# Fitting a minibinder to a winged helix-turn-helix regulator

How do you cover a greasy patch that is ringed with charges of both signs? That is the problem posed by this site on a winged helix-turn-helix transcriptional regulator from Halobellus. Nonpolar side chains lie beside arginines, glutamates and exposed backbone, and burying a polar group without a partner is costly. Every structure and binding effect here is computed, not measured.

Target sequence: MNILLGNRTHVIERIENEVEMLERHLRVLRLVIRNEPIGIVQLADELSIPDHKVRYSLRVLEEEGLIEPTDRGATTTDDLRTYLNGANDRIDGLRERVGALAIGGGSGDRDNAATADTRASEP

Starting minibinder: SREEEAEEYFEEHKEEFKGMTEEEVEKFINDQELEAAEEENAENANENWLFFSTLRKKIKKLKSQ

This is the structural model for those sequences.
């Protein structure tokens, strides 16, 4: 399978979609942290997104153990701080890895010789 | 409470859940949650979420034993 011709575009697009979903989940989480307990309808209103997207994000966050439902809405769990410390470090690492990616043409303007050396060695 | 209602529902249907595959359970619960969502408002949306969250946890524990 030649991933570099067609599937590379699909791979990058899939990653972009996952980042967009992560962004929504984190926006929901931040509002729960600031306003707990907070309900689905208020979250949807604050974020200007449909209730079903909020419900999906809440389910993801609950499955990861970061929030829990109550009759008054979402609240955070005792595990939140520990999880976020690990997650933030991983996100920082991903930022560095993504920033180092180049496939020849994209940064071909070559303002810096060190950058050019890095690109010559990849697929 | 909605947690107690979910626990009662689970116990009442426990043998049915034992006889279902994980796929059948997921479809059943998702269908029930969708039906409840058709009549949701600000007050009962959180209660429905709590009910189905509790029910899913009980079934997951049952299936892992």
């Amino acid at each position: 399978m030649n991933i570099l011709l067609g599937n590379r575009t699909h791979v990058i697009e899939r990653i972009e979609n996952e980042v967009e979903m992560l962004e929504r989940h984190l926006r929901v989480l931040r509002l729960v942290i600031r306003n707990e307990p907070i309900g689905i309808v208020q979250l949807a209103d604050e974020l200007s997104i449909p209730d079903h997207k909020v419900r999906y994000s809440l389910r993801v966050l609950e499955e990861e153990g970061l929030i829990e439902p109550t009759d008054r809405g979402a609240t955070t769990t005792d595990d939140l701080r520990t999880y976020l410390n690990g997650a933030n470090d991983r996100i920082d690492g991903l930022r560095e890895r993504v920033g180092a990616l180049a496939i020849g043409g994209g940064s071909g303007d070559r303002d810096n010789a060190a950058t050019a050396d890095t690109r010559a060695s990849e697929p | 409470s909605r947690e107690e209602e979910a626990e009662e529902y689970f116990e009442e249907h426990k043998e049915e859940f034992k006889g279902m595959t994980e796929e059948e359970v997921e479809k059943f619960i998702n269908d029930q949650e969708l039906e409840a969502a058709e009549e949701e408002n600000a007050e009962n949306a959180n209660e429905n979420w709590l009910f189905f969250s509790t029910l899913r946890k009980k079934i997951k524990k049952l299936k892992s034993q």

The binder has three helices and meets the target mainly with the third. Each mutant is made from the best design so far and compared with it.

## N46M/W49L

Binder Asn46 hydrogen-bonds to the backbone of target Ile40 and rests against Gly73. Binder Trp49 lies among target Ile40, Leu58, Ile67, Pro69 and Ala74, and hydrogen-bonds to Glu62. The prediction flags N46M/W49L for a large affinity loss, and no reliable pose emerges. Both polar side chains are gone and leucine fills less space, so either edit could be responsible.

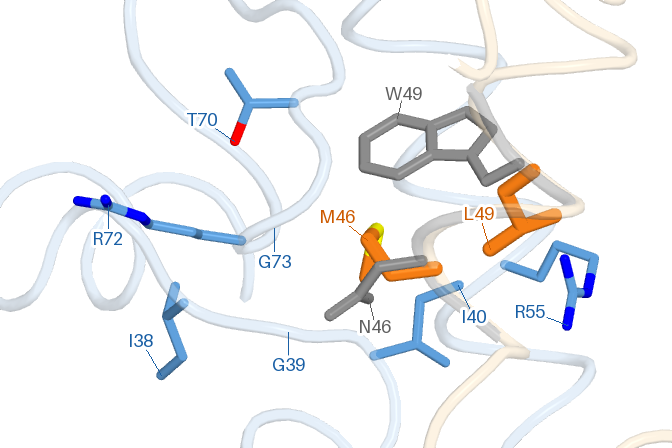
N46M/W49L overlaid on the earlier pose near target Ile40 and Gly73, with old side chains gray, new ones orange and target residues blue. Only one of the repeated predictions is pictured each time, with dashes for its possible hydrogen bonds; the discussion ignores those that don't recur across predictions.

## N46D

This edit alone changes binder Asn46, the partner of the target's Ile40 backbone. The computed binding call is a gain, and N46D is carried forward. Asp46 keeps the hydrogen bond and the Gly73 contact while adding target Gly39. Ile40 begins a helix, where free backbone NH groups probably welcome a carboxylate.

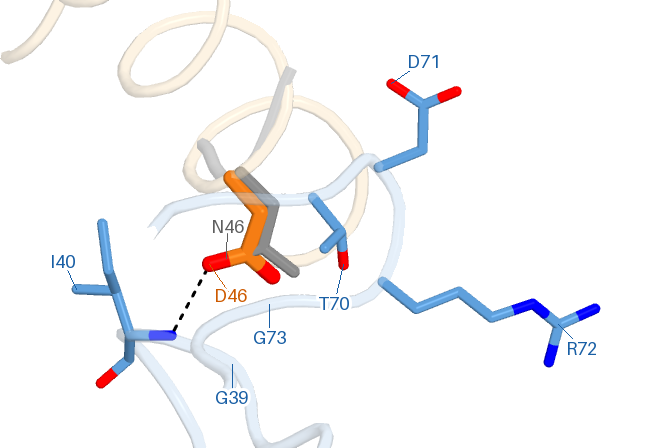
N46D with target Gly39, Ile40 and Gly73.

## R56Q/K63L

Binder Arg56 sits near the like-charged target Arg59, while binder Lys63 has no lasting contact. Should R56Q/K63L be made, recognition is predicted to deteriorate sharply. The mutant cannot be placed with confidence. Removing a repulsion sounds helpful, and the contacts do not explain the result.

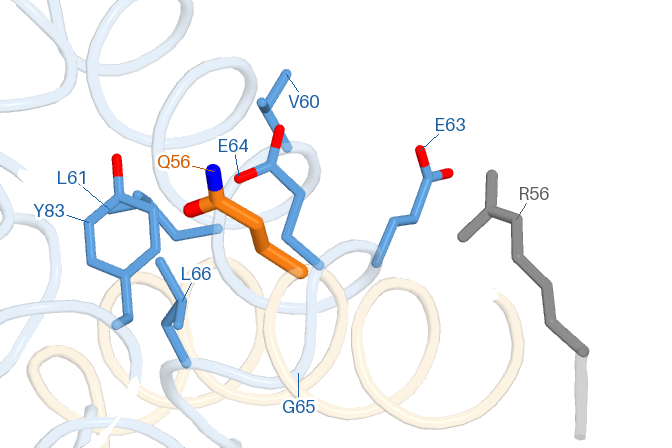
R56Q overlaid on the earlier pose, with target Val60, Glu63 and Glu64.

## R2M/E33I/A42I/D46E

On the binder, Arg2 grazes target Asp71, Glu33 brushes Arg55 and Arg59, Ala42 rests on Val41, and Asp46 holds the Ile40 backbone. Modelling suggests much poorer binding, with no dependable pose. Glutamate may be too long for the backbone site, though the other edits could matter as much.

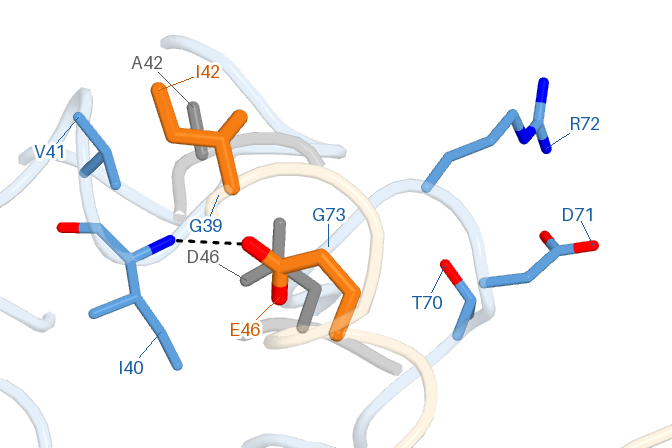
D46E and A42I with target Gly39, Ile40 and Val41.

## E35A/D46N

Binder Glu35 makes no steady contact, and Asp46 sits against target Gly39, Ile40 and Gly73. Taken as a pair, these edits appear to disfavor predicted binding. Asn46 keeps the hydrogen bond but loses Gly39. Binder Ser53 gains target Pro69, while Ala45 loses its packing on Ile40 and Trp49 on Glu62. This mirrors N46D, so the reversion is the likely cause.

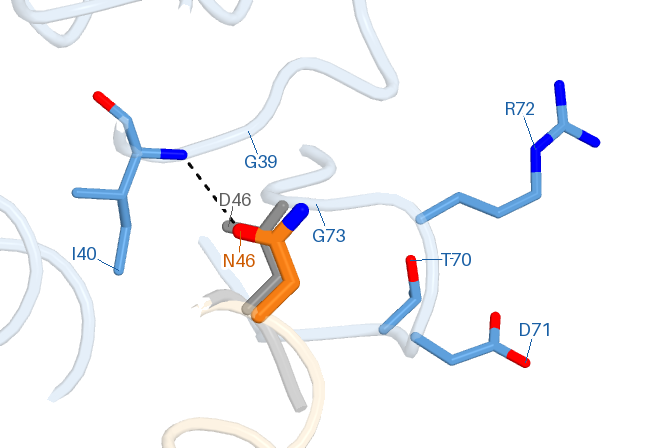
D46N with target Gly39, Ile40 and Gly73.

## N30Y/R56Y

Both binder residues face target Arg59, Asn30 hydrogen-bonding to it and Arg56 bringing a like charge close. The model flags a possible affinity loss and leaves the pose uncertain. Tyrosine can stack on arginine, but two rings may crowd this spot.

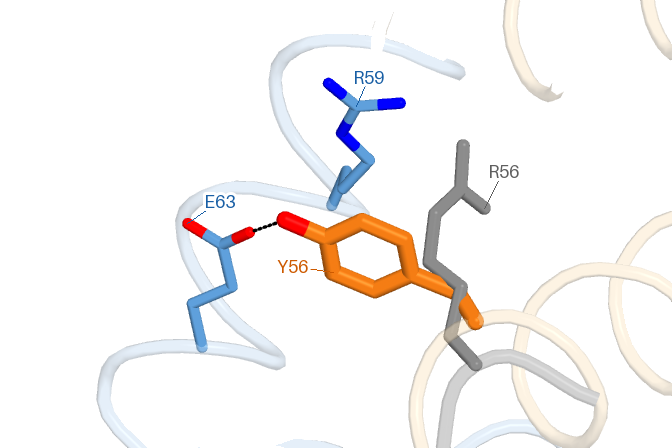
R56Y with target Arg59 and Glu63.

## L50M

Binder Leu50 lies across target Pro69, Thr70 and Asp71. The predicted binding call for L50M is a loss. Methionine keeps Pro69 and Thr70 but misses Asp71, and binder Trp49 stops packing on target Glu62, although binder Glu33 gains a salt bridge to Arg59. Branched leucine probably fits this surface better than a flexible, unbranched chain.

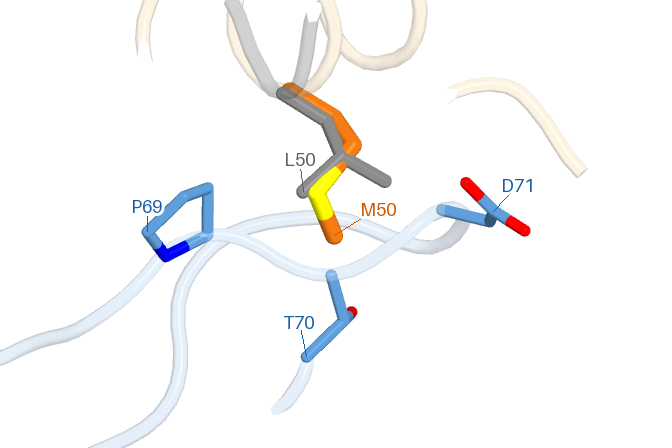
L50M with target Pro69, Thr70 and Asp71.

## E33Q/W49E/L50E/S53P

Binder Glu33 skims target Arg55 and Arg59, Trp49 fills the nonpolar patch, Leu50 covers Pro69 through Asp71, and Ser53 hydrogen-bonds to Glu62. With these edits, recognition is expected to deteriorate greatly, and no convincing pose remains. Carboxylates on a greasy surface and a proline inside a helix are both plausible culprits.

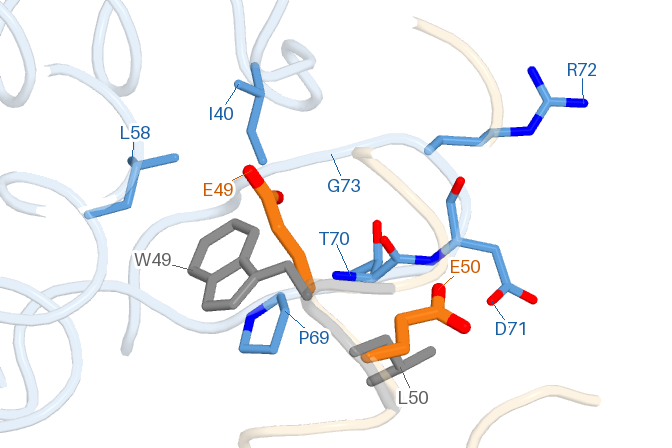
W49E and L50E overlaid on the earlier pose, with target Ile40, Leu58 and Pro69.

## N30T/N41G

Binder Asn30 hydrogen-bonds to target Arg59, and binder Asn41 just reaches target Val41. The calculation suggests essentially unchanged binding, so neither edit is kept. Both contacts vanish, as do the binder's Glu40 salt bridge to Arg55 and Ala42 contact with Val41, while Ser53 gains Pro69. These outer contacts seem expendable.

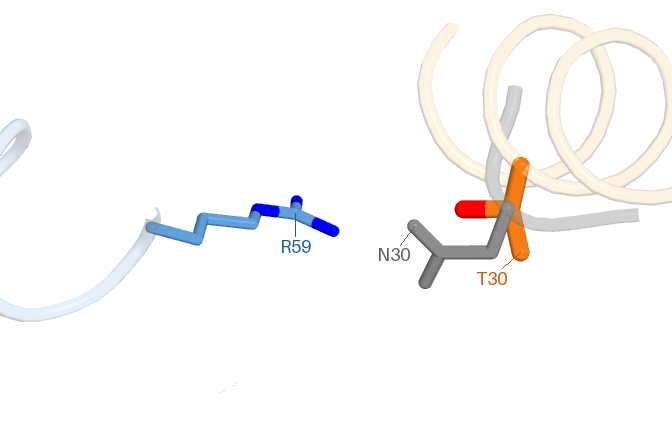
N30T with target Arg59.

## N30Y/A45Y

Binder Asn30 again starts out bonded to target Arg59, and binder Ala45 tucks against Ile40. Together, the edits appear to strongly disfavor binding in the model, which finds no trustworthy pose. A ring may not fit where alanine's methyl group sits, but Tyr30 has now appeared in two losing mutants and is also suspect.

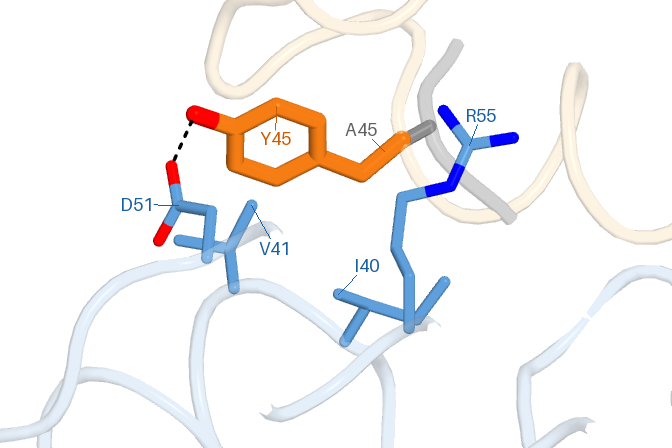
A45Y with target Ile40, Val41 and Arg55.

## L34E/A42G/R56Q/K63L

Binder Leu34 and Lys63 have no regular partners, Ala42 touches target Val41, and Arg56 lies near Arg59. The prediction flags a possible affinity gain, and all four edits are carried forward. None of the new residues makes a steady contact here. Binder Glu33 gains a salt bridge to target Arg59, while Glu40 loses its bridge to Arg55.

A less positive binder may suit these arginines. Yet R56Q/K63L fared badly alone, so its effect evidently depends on the accompanying edits.

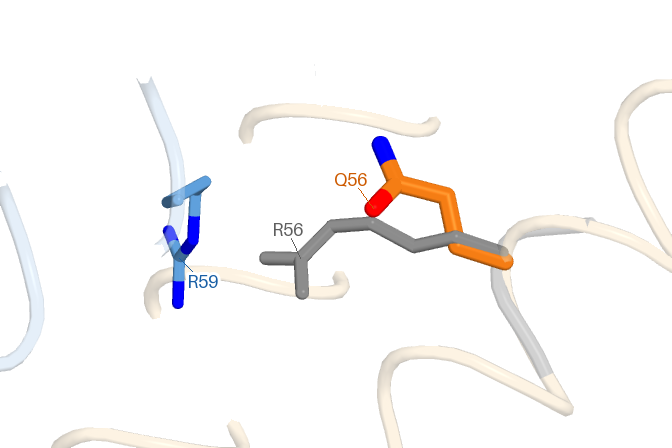
R56Q with target Arg59.

## L50M/S53N

Binder Leu50 contacts target Pro69 and Asp71, while Ser53 touches Pro69 and hydrogen-bonds to Glu62. The computed call is a large loss, without a credible pose. Methionine was already unfavorable at this position, and asparagine may be too big for serine's niche.

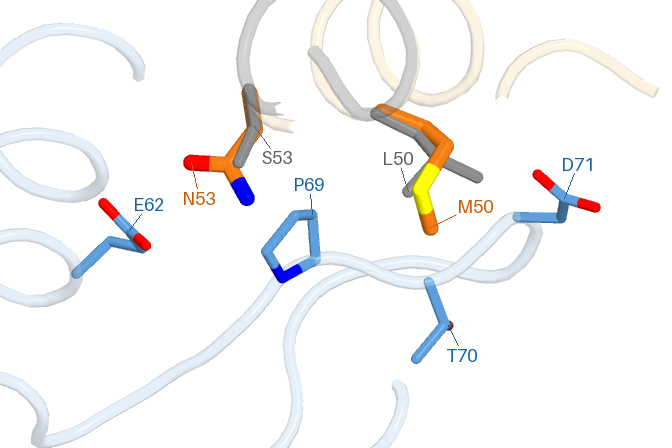
L50M/S53N with target Glu62, Pro69 and Asp71.

## E26D/E39K

Neither Glu26 nor Glu39, both in the binder's second helix, has a steady target contact. Should E26D/E39K be made, recognition is predicted to improve, and the pair joins the best design so far. The new residues also lack firm partners, and binder Asn30 loses its hydrogen bond to target Arg59. The contacts offer no explanation for the gain.

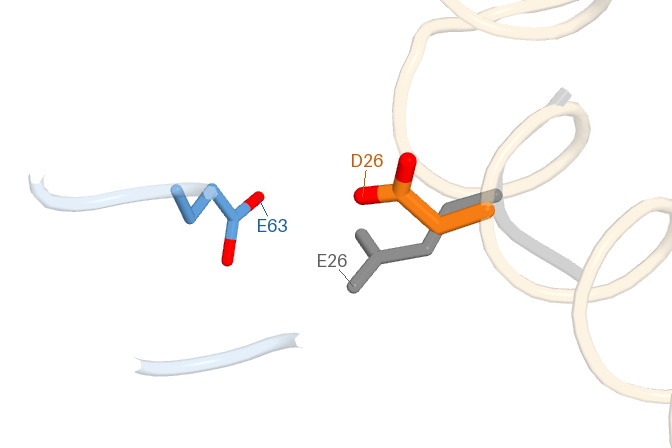
E26D with target Glu63.

## E34V/E47K/L50H/F52K

In the best design so far, Glu34 forms a salt bridge with target Arg55 and Leu50 covers Pro69 through Asp71. Binder Glu47 grazes Asp71, and Phe52 grazes Arg59. Modelling these edits suggests far poorer binding.

Binder His50 hydrogen-bonds to the side chain and backbone of target Asp71, and Lys47 and Arg2 pack there too. But Val34 and Lys52 make no steady contact, and the binder loses Ala45 against Ile40, Trp49 against Glu68 and a Gln56 hydrogen bond to Arg59. The new, probably exposed contacts apparently cannot repay those losses.

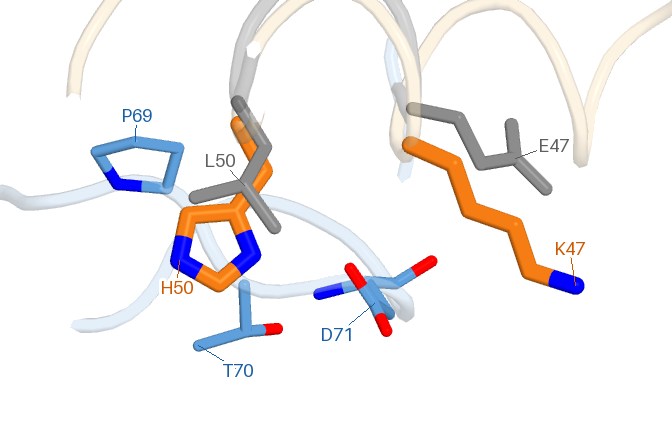
L50H and E47K with target Pro69, Thr70 and Asp71.

## R2I/H13N

Arg2 and His13, in the binder's first helix, have no persistent target contacts. As a pair, R2I/H13N appears binding-neutral in the prediction and is not kept. Ile2 merely brushes target Asp71 and Asn13 finds no partner, as expected if this helix is mostly scaffold.

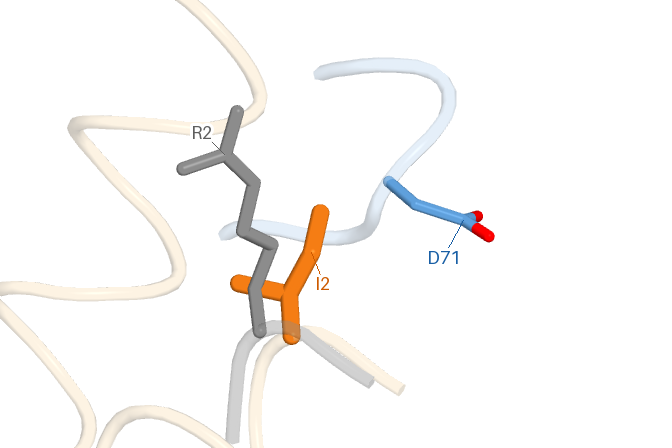
R2I with target Asp71.

## E33D/D46T

Binder Glu33 forms a salt bridge with target Arg59, and Asp46 holds the Ile40 backbone. The model flags a large affinity loss and cannot settle on a pose. Asp33 may fall short of the arginine, while threonine removes the carboxylate at position 46. Their effects cannot be separated.

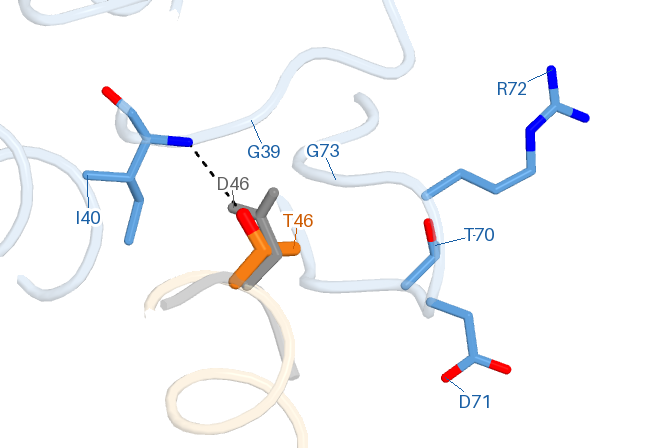
D46T with target Gly39, Ile40 and Gly73.

## E24D

Binder Glu24 has no steady contact with the target. The predicted binding call is no real change, and the edit is left behind. Asp24 finds no partner either, and it preserves the charge, so the target probably sees little difference.

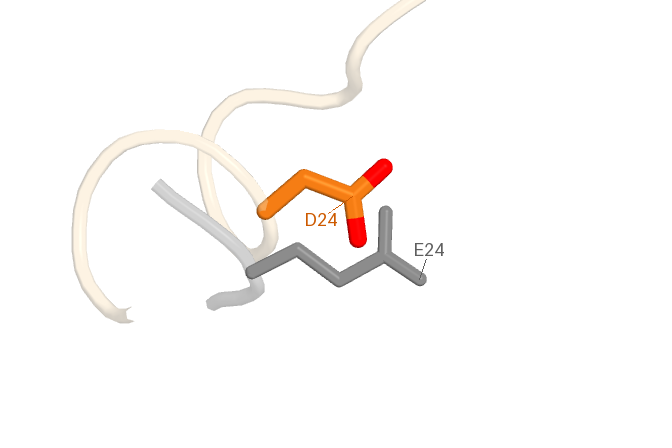
E24D, with no target residue close enough to draw.

## E33M/K57T

Binder Glu33 pairs with target Arg59, and Lys57 lightly touches Glu62. With E33M/K57T, recognition is expected to improve, and both edits are carried forward. Met33 packs against Arg59, while Thr57 has no lasting contact. Binder Asn30 regains its hydrogen bond to Arg59, and Ser53 packs on Pro69. Covering arginine's hydrocarbon stem may be worth more than an exposed salt bridge, although K57T could contribute.

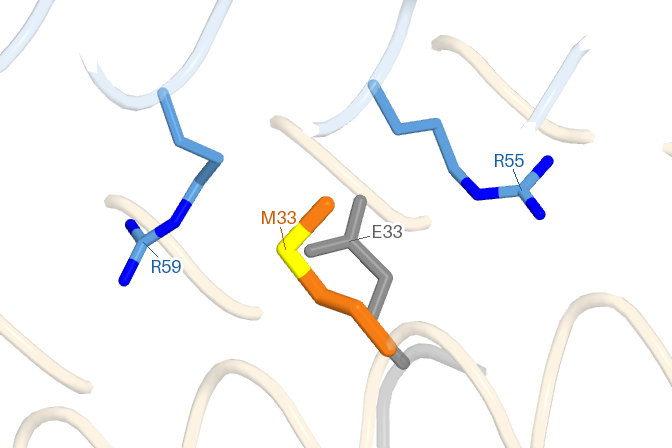
E33M with target Arg55 and Arg59.

## D26G/I29V/D46G/S53T

Binder Asp26 and Ile29 skim target Arg59, Asp46 bonds to the Ile40 backbone, and Ser53 meets Glu62 and Pro69. The calculation suggests much poorer binding, with no secure pose. Losing the Asp46 side chain is a likely cause, but glycines can also loosen helices and threonine may crowd position 53.

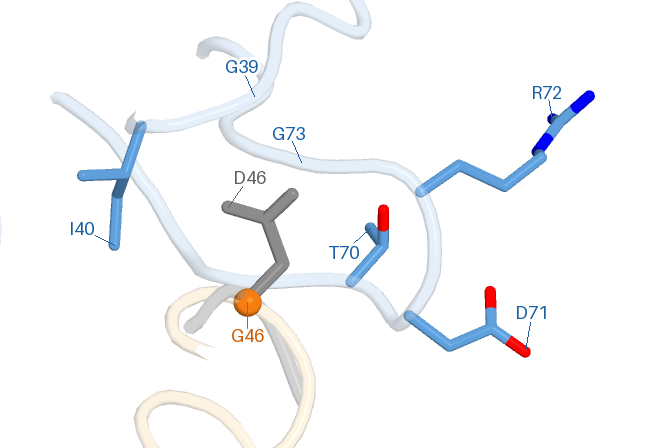
D46G overlaid on the earlier pose, with target Gly39, Ile40 and Gly73.

## The final design

The best design overall carries E26D, E33M, L34E, E39K, A42G, N46D, R56Q, K57T and K63L. It is predicted to bind far better than the start, with a confidently modelled interface.

Final sequence: SREEEAEEYFEEHKEEFKGMTEEEVDKFINDQMEEAAEKENGENADENWLFFSTLQTKIKKLLSQ

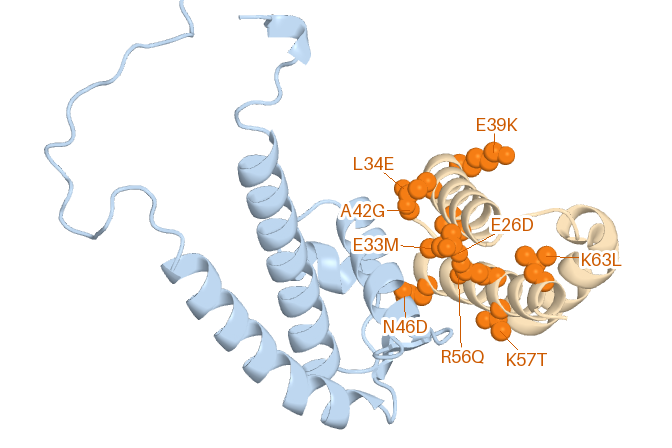
The final complex, target pale blue and binder pale orange, with side chains that differ from the start as orange spheres.

## What this target wants

The predictions favor a binder anchored by its third helix. Trp49 supplies a large aromatic ring for the patch around target Ile40, Leu58, Ile67, Pro69 and Ala74, plus a hydrogen bond to Glu62. Position 46 favors aspartate against the Ile40 backbone, and position 50 favors leucine across Pro69 through Asp71. These last two preferences have the cleanest support, since single edits test them. Small residues seem to suit the flanks, with binder Ala45 against target Ile40 and Ser53 bonding to Glu62.

The rim looks more adaptable. In the final model, binder Met33, Asn30 and Gln56 surround target Arg59 with packing and neutral hydrogen bonds. Binder Glu34 pairs with target Arg55, and binder Lys60 with target Glu63.

The predictions argue against replacing Trp49, Asp46 or Leu50, enlarging Ala45 or Ser53, or putting tyrosines beside target Arg59, though most of that evidence comes from combined edits. They also discourage trading the central packing for extra polar contacts at the edge.